Student: The target is the bacterial glycine cleavage system H protein: MEFPEDLYYSKEHTWVRLAAGKAVIGVTDHAQKELGAIVFADLPEDGADIEKNEILGSLESSKTVAEVVAPISGQVLKSNRDLEEDPSLINDDPYGNGWLVAMEIDDPDELEGLLNSVEYENFLEKKDARKEVKG

The starting minibinder is: DEESEAERKERRRERFQRILSPLRRQVFRLFLEARASGDPEAWRAYRRLKAIHKYLKRRAKRYLR

Backbone model:
């Protein structure tokens, strides 16, 4: 399972890549593995205002439909239109061509609430360790 | 020549983005500078510009409603 070091992560299993106040957002490798094969992505319109913790879109797999929770606030510059034809990009390349949304961020303070790669990996491990304590 | 309501709204959004986008980038730059320096004056400059951007975003949102 991959945890690129240049990203911010949320507990809702999204990632954020930042450059010059612009953010690219997708779901983590963990999230796409949990969902299975993605068959549809419902993403916001260009220009939409998104607030942290709101639903920015949804992903449909053969198993379920998952809501994508916004990790930060901002305005949508562009949704990934390649996902209209090939939503499996989310499975095949979640940190690259499987990106969901590009945004300009409104509030850099919100980055303080996100996890780095080590913290996200530890977060996932703590969930598993908590289950084992009961065993 | 006949522009839809959606097209008029998009043009207004684009005009506001020409003002808002440079401000967003400057807010982010001041954030990075303040975090790197730890200087209380740098943090105050960041917060001031962020407040201005938030105000202008609210005004733009009212126009686009």
């Amino acid at each position: 399972m991959e945890f690129p070091e240049d990203l911010y992560y949320s507990k809702e299993h999204t990632w954020v890549r930042l450059a010059a106040g612009k953010a690219v957002i997708g779901v983590t490798d963990h999230a796409q593995k949990e969902l299975g094969a993605i068959v549809f992505a419902d993403l916001p319109e260009d220009g939409a205002d998104i607030e942290k913790n709101e639903i920015l879109g949804s992903l449909e797999s053969s198993k379920t439909v998952a809501e994508v929770v916004a990790p930060i606030s901002g305005q949508v510059l562009k949704s990934n239109r390649d996902l209209e034809e090939d939503p499996s990009l989310i499975n095949d390349d979640p940190y690259g061509n499987g990106w969901l949304v590009a945004m300009e961020i409104d509030d850099p303070d919100e980055l303080e609430g996100l996890l780095n790669s080590v913290e996200y990996e530890n977060f996932l491990e703590k969930k598993d360790a908590r289950k084992e304590v009961k065993g | 020549d006949e522009e839809s309501e959606a097209e008029r709204k998009e043009r207004r959004r684009e005009r506001f983005q020409r003002i808002l986008s440079p401000l967003r980038r400057q807010v982010f730059r001041l954030f990075l500078e303040a975090r790197a320096s730890g200087d209380p004056e740098a943090w105050r400059a960041y917060r001031r510009l962020k407040a201005i951007h938030k105000y202008l975003k609210r005004r733009a949102k009212r126009y686009l409603r």

All structures and outcomes here are computed predictions, not measurements.

The first candidate is L20K, at a binder position in helix 1 with no lasting target contact. Would it hurt the binder's grip?

Tutor: Yes, it is predicted to weaken binding, so the starting design remains the current lead. No reliable bound arrangement emerges, and contacts don't explain the loss. Leucine may support the binder's own fold.

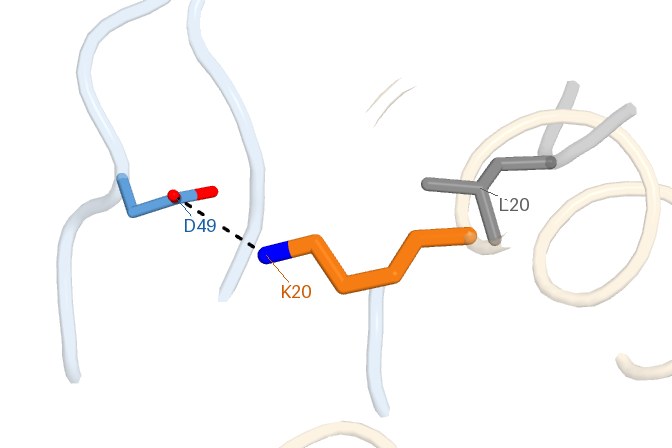
L20K near target D49, with the old side chain gray, the new one orange and target residues blue. The close-ups each come from a single predicted structure, whose polar contacts are dashed; the text counts only contacts that most of the models share.

Student: In helix 2, binder H53 rests against target D106. Is binding gained or reduced with H53F?

Tutor: Gained, in the prediction, and this becomes the current lead. F53 still meets D106, while binder K54 gains packing and a salt bridge with target D107. The larger, nonpolar ring may seat this helix better.

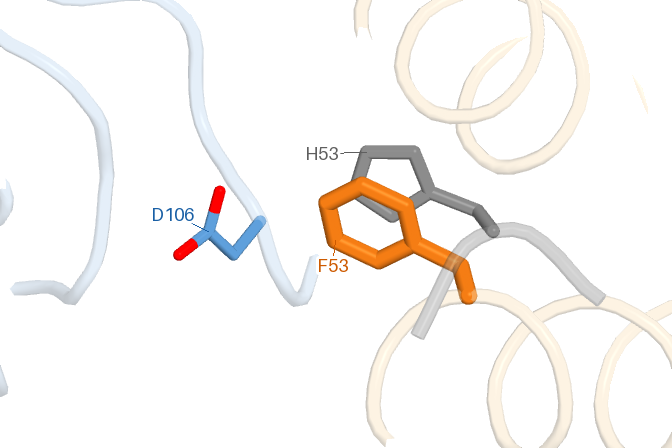
H53F beside target D106.

Student: Binder Q17 hydrogen-bonds to target Q75, R24 touches target I105 and salt-bridges to E104 and D106, and R35 grazes target Y8 and E112. Would you expect Q17E, R24K and R35S together to destabilise the complex?

Tutor: Yes, it is likely destabilised severely, with no dependable placement of the binder. Lysine may be unable to span two carboxylates as arginine does, but no substitution can be blamed individually.

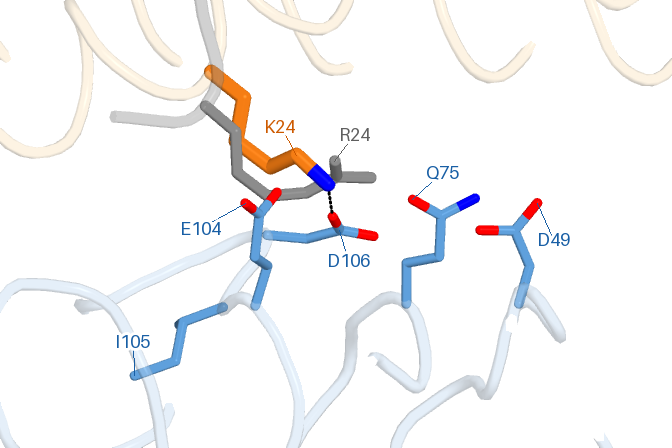
R24K among target Q75, E104, I105 and D106.

Student: Binder Y46, in helix 2, lies against target P108 and D109, hydrogen-bonding to the latter's side chain and backbone. Is Y46R harmful or helpful?

Tutor: Very harmful, according to the prediction, which finds no convincing complex. Even beside an aspartate, positive charge apparently cannot replace tyrosine's ring and hydroxyl.

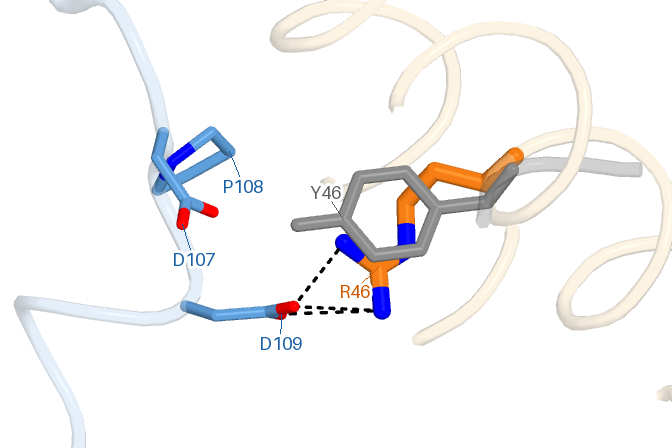
Y46R beside target D107, P108 and D109.

Student: Binder R13, in helix 1, only brushes target G47. Is the R13N version a better binder than the current lead?

Tutor: No, they're predicted to be on par, so R13 stays. N13 has no persistent partner, though binder Q17 and R24 gain contacts with target Q75. Position 13 seems peripheral.

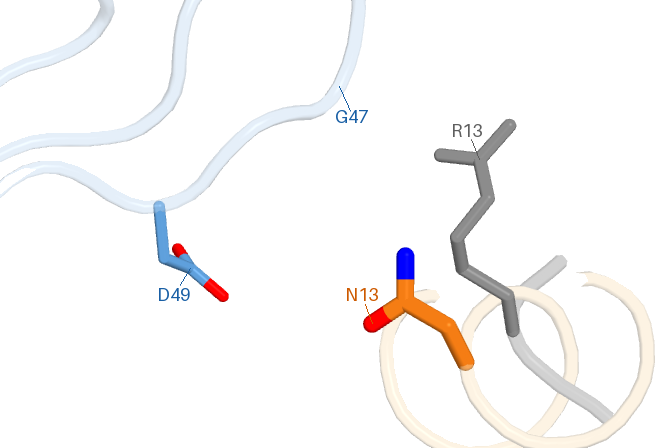
R13N near target G47 and D49.

Student: Binder V27, in helix 1, sits against target P108. Would V27R hurt the grip?

Tutor: Yes, predicted binding weakens sharply, and the binder's placement becomes uncertain. A small hydrophobic side chain suits proline's ring, whereas a long, charged one probably cannot fit.

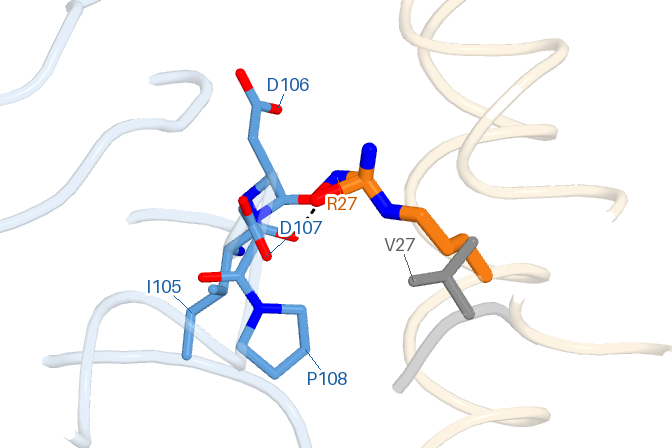
V27R beside target residues I105 to P108.

Student: Binder K57, in helix 2, salt-bridges to target E51 and D106. Is binding gained or reduced with K57R?

Tutor: Reduced, as modelled. Arginine keeps the D106 bridge but trades E51 for target D49, and binder F28 loses target A20. Side-chain shape seems to matter as well as charge.

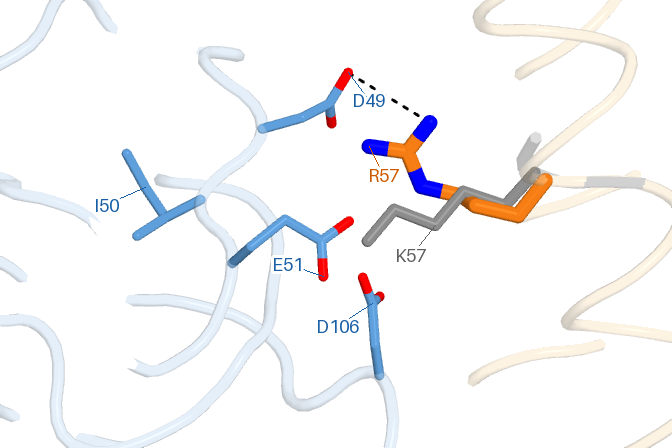
K57R among target D49, E51 and D106.

Student: Binder R24, F53 and K57 all meet target D106, among other contacts. Would you expect R24N, F53K and K57N to destabilise the complex?

Tutor: Yes, it is likely much less stable, and no trustworthy arrangement appears. Stripping salt bridges and packing from around D106 is a plausible cause, though the three effects can't be separated.

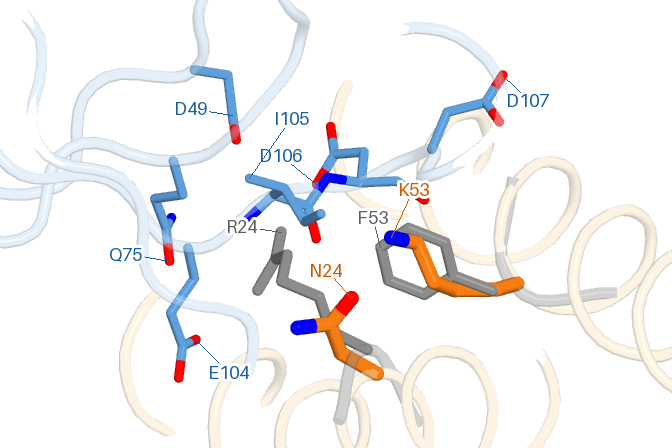
R24N and F53K laid onto the earlier design's pose, near target E104, D106 and D107.

Student: Binder F31, in helix 1, leans on target P108. Is F31H harmful or helpful?

Tutor: Neither; the prediction is roughly neutral, and F31 stays. Histidine also touches P108, suggesting that either flat ring serves.

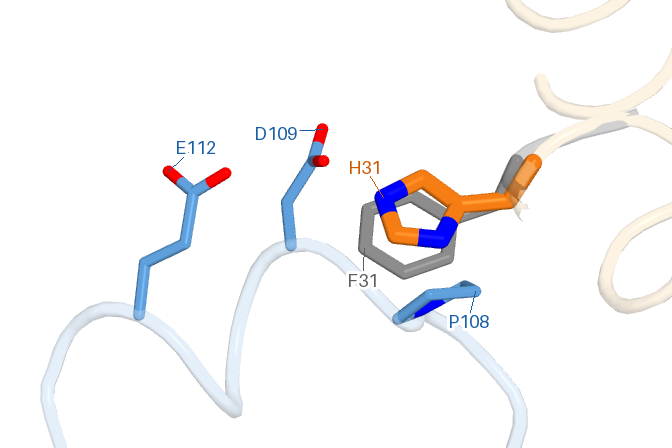
F31H near target P108, D109 and E112.

Student: Binder R13 skims target G47, R24 bridges target E104 and D106, and F31 contacts target P108. Does a candidate with R13L, R24Y and F31I bind better than the current lead?

Tutor: No, it's predicted to be a far poorer binder, without a credible docked position. Tyrosine cannot make arginine's salt bridges, which may explain this, but the other substitutions could contribute.

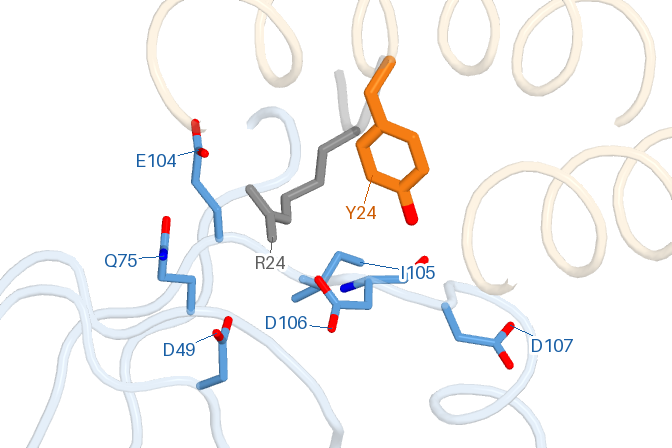
R24Y laid onto the earlier design's pose, near target Q75, E104 and D106.

Student: Binder K50 pairs with target D107 and D109, K57 pairs with target E51 and D106, and R13 hardly reaches target G47. Would R13A, K50R and K57M hurt the grip?

Tutor: Yes, binding is expected to weaken. R50 retains both salt bridges, but A13 and M57 make no lasting contact, and binder F28 and K54 lose some packing. The missing charge at 57 is a reasonable suspect, though it isn't isolated.

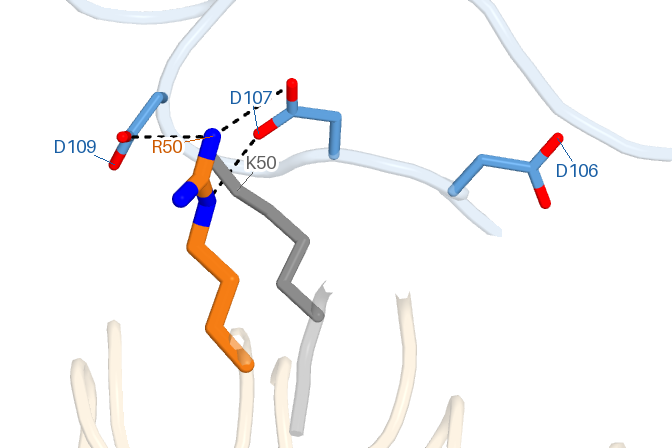
K50R beside target D106, D107 and D109.

Student: Binder R25 and K54 salt-bridge to target E104 and D107 respectively, while Y46 holds target P108 and D109. Is binding gained or reduced with R25E, Y46H and K54R?

Tutor: Predicted binding is reduced. E25 and R54 disengage, and H46 keeps only P108, although binder K57 gains a bridge to target D49. Any of the lost polar contacts could be responsible.

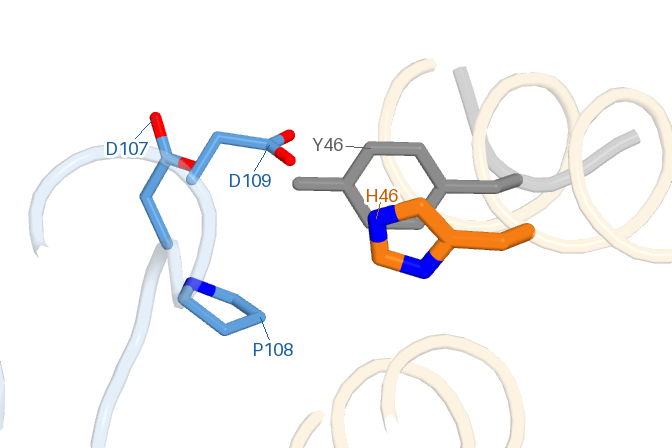
Y46H beside target D107, P108 and D109.

Student: Binder F28, in helix 1, nestles among target L18, A20, G21, I105 and P108. Would you expect F28L to destabilise the complex?

Tutor: No, the complex is likely stabilised, and F28L joins H53F in the current lead. Leucine keeps G21, I105 and P108. Binder L32 now reaches target L18, F31 reaches target E112, and S21 hydrogen-bonds to target E104, while helix 2 sheds some contacts. A smaller hydrophobic residue may let helix 1 settle more snugly.

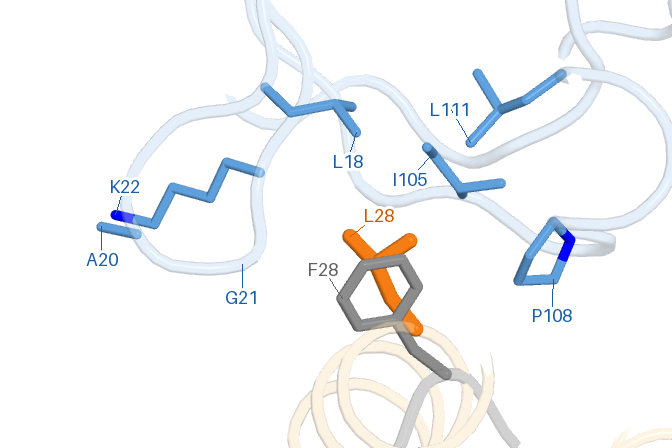
F28L among target L18, A20, G21, I105 and P108.

Student: In helix 1, binder Q17 now touches target Q75, R29 has no regular partner, and R35 hydrogen-bonds to target Y8 and salt-bridges to E112. Are Q17R, R29A and R35K harmful or helpful?

Tutor: Helpful, by prediction, and all three enter the current lead. R17 lies against Q75, A29 stays out of contact, and K35 gives up Y8 but packs and pairs with E112. Alanine may favour the helix, or lysine may fit better, but the contacts don't single out a cause.

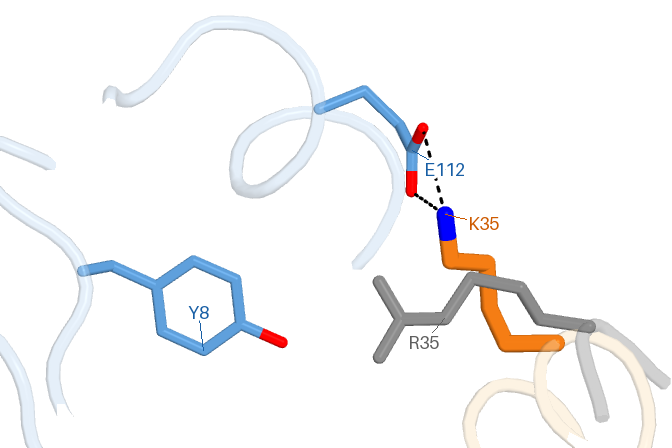
R35K near target Y8 and E112.

Student: Binder R24 now hydrogen-bonds to target Q75, lies along E104 and I105, and salt-bridges to D106. Is the R24Q version a better binder than the current lead?

Tutor: No, it's modelled as a much poorer one. Glutamine touches E104 and hydrogen-bonds to D106 and the I105 backbone, but the salt bridge goes, and binder F53 and K57 lose their packing against D106. Neutral hydrogen bonds apparently cannot replace arginine's charge and reach.

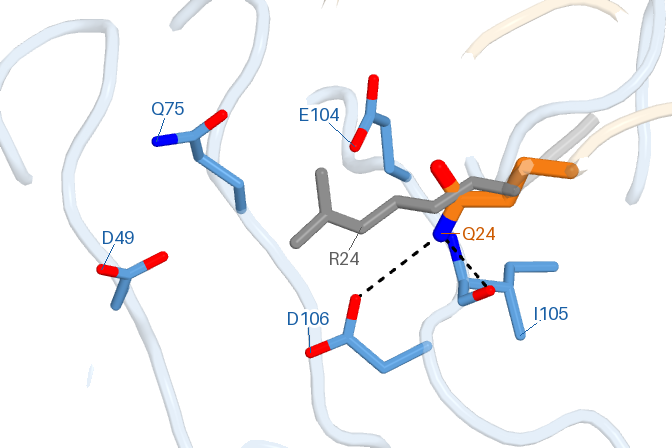
R24Q among target Q75, E104, I105 and D106.

Student: Binder F53 rests on target D106. Would the reversal F53H hurt the grip?

Tutor: Yes, it is predicted to weaken binding. Histidine still touches D106, while binder R24 gains a bridge to target E104 and loses its packing on I105. Phenylalanine again comes out ahead, perhaps through a subtly better fit.

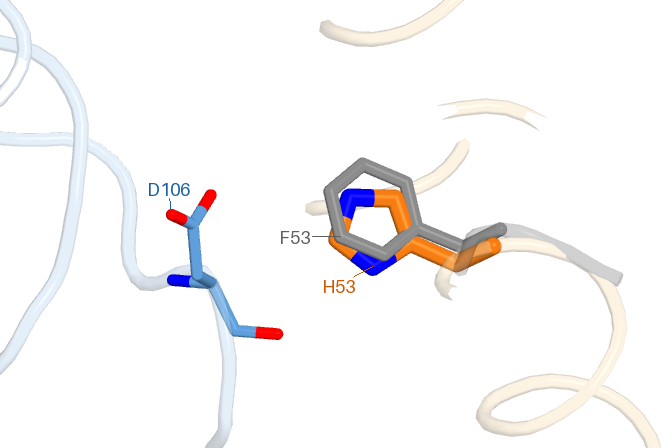
F53H beside target D106.

Student: Which design is best overall?

Tutor: The one carrying Q17R, F28L, R29A, R35K and H53F, predicted to bind far better than the start, with a confidently modelled interface: DEESEAERKERRRERFRRILSPLRRQVLALFLEAKASGDPEAWRAYRRLKAIFKYLKRRAKRYLR

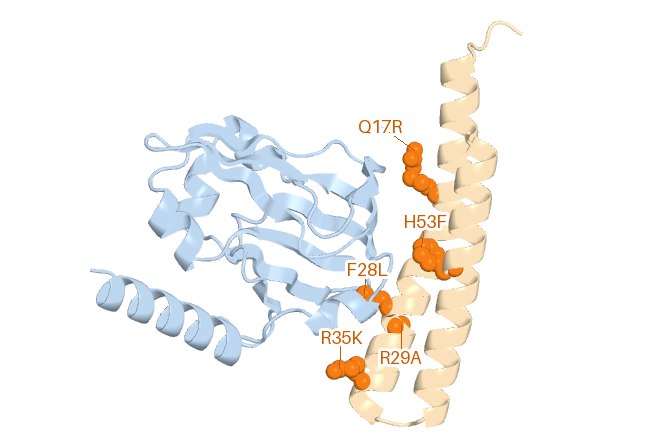
The final complex, with the target pale blue, the binder pale orange and side chains that differ from the start as orange spheres.

Student: What does this target want from a binder?

Tutor: The predictions favour positive charges around a compact hydrophobic patch, facing the target's acidic stretch from E104 to E112. Binder R24 is central, pairing with target D106, and is accompanied by binder R25, K35, K50 and K57. Around target P108, the binder does best with small, nonpolar V27, leucine rather than phenylalanine at 28, a ring at 31, and Y46, which also hydrogen-bonds to target D109. Phenylalanine is preferred to histidine at binder position 53, while 13 looks tolerant.

They disfavour replacing binder R24, putting positive charge at 20, 27 or 46, and swapping lysine for arginine at 57. Even on this acidic surface, charge appears to help only where the side chain fits.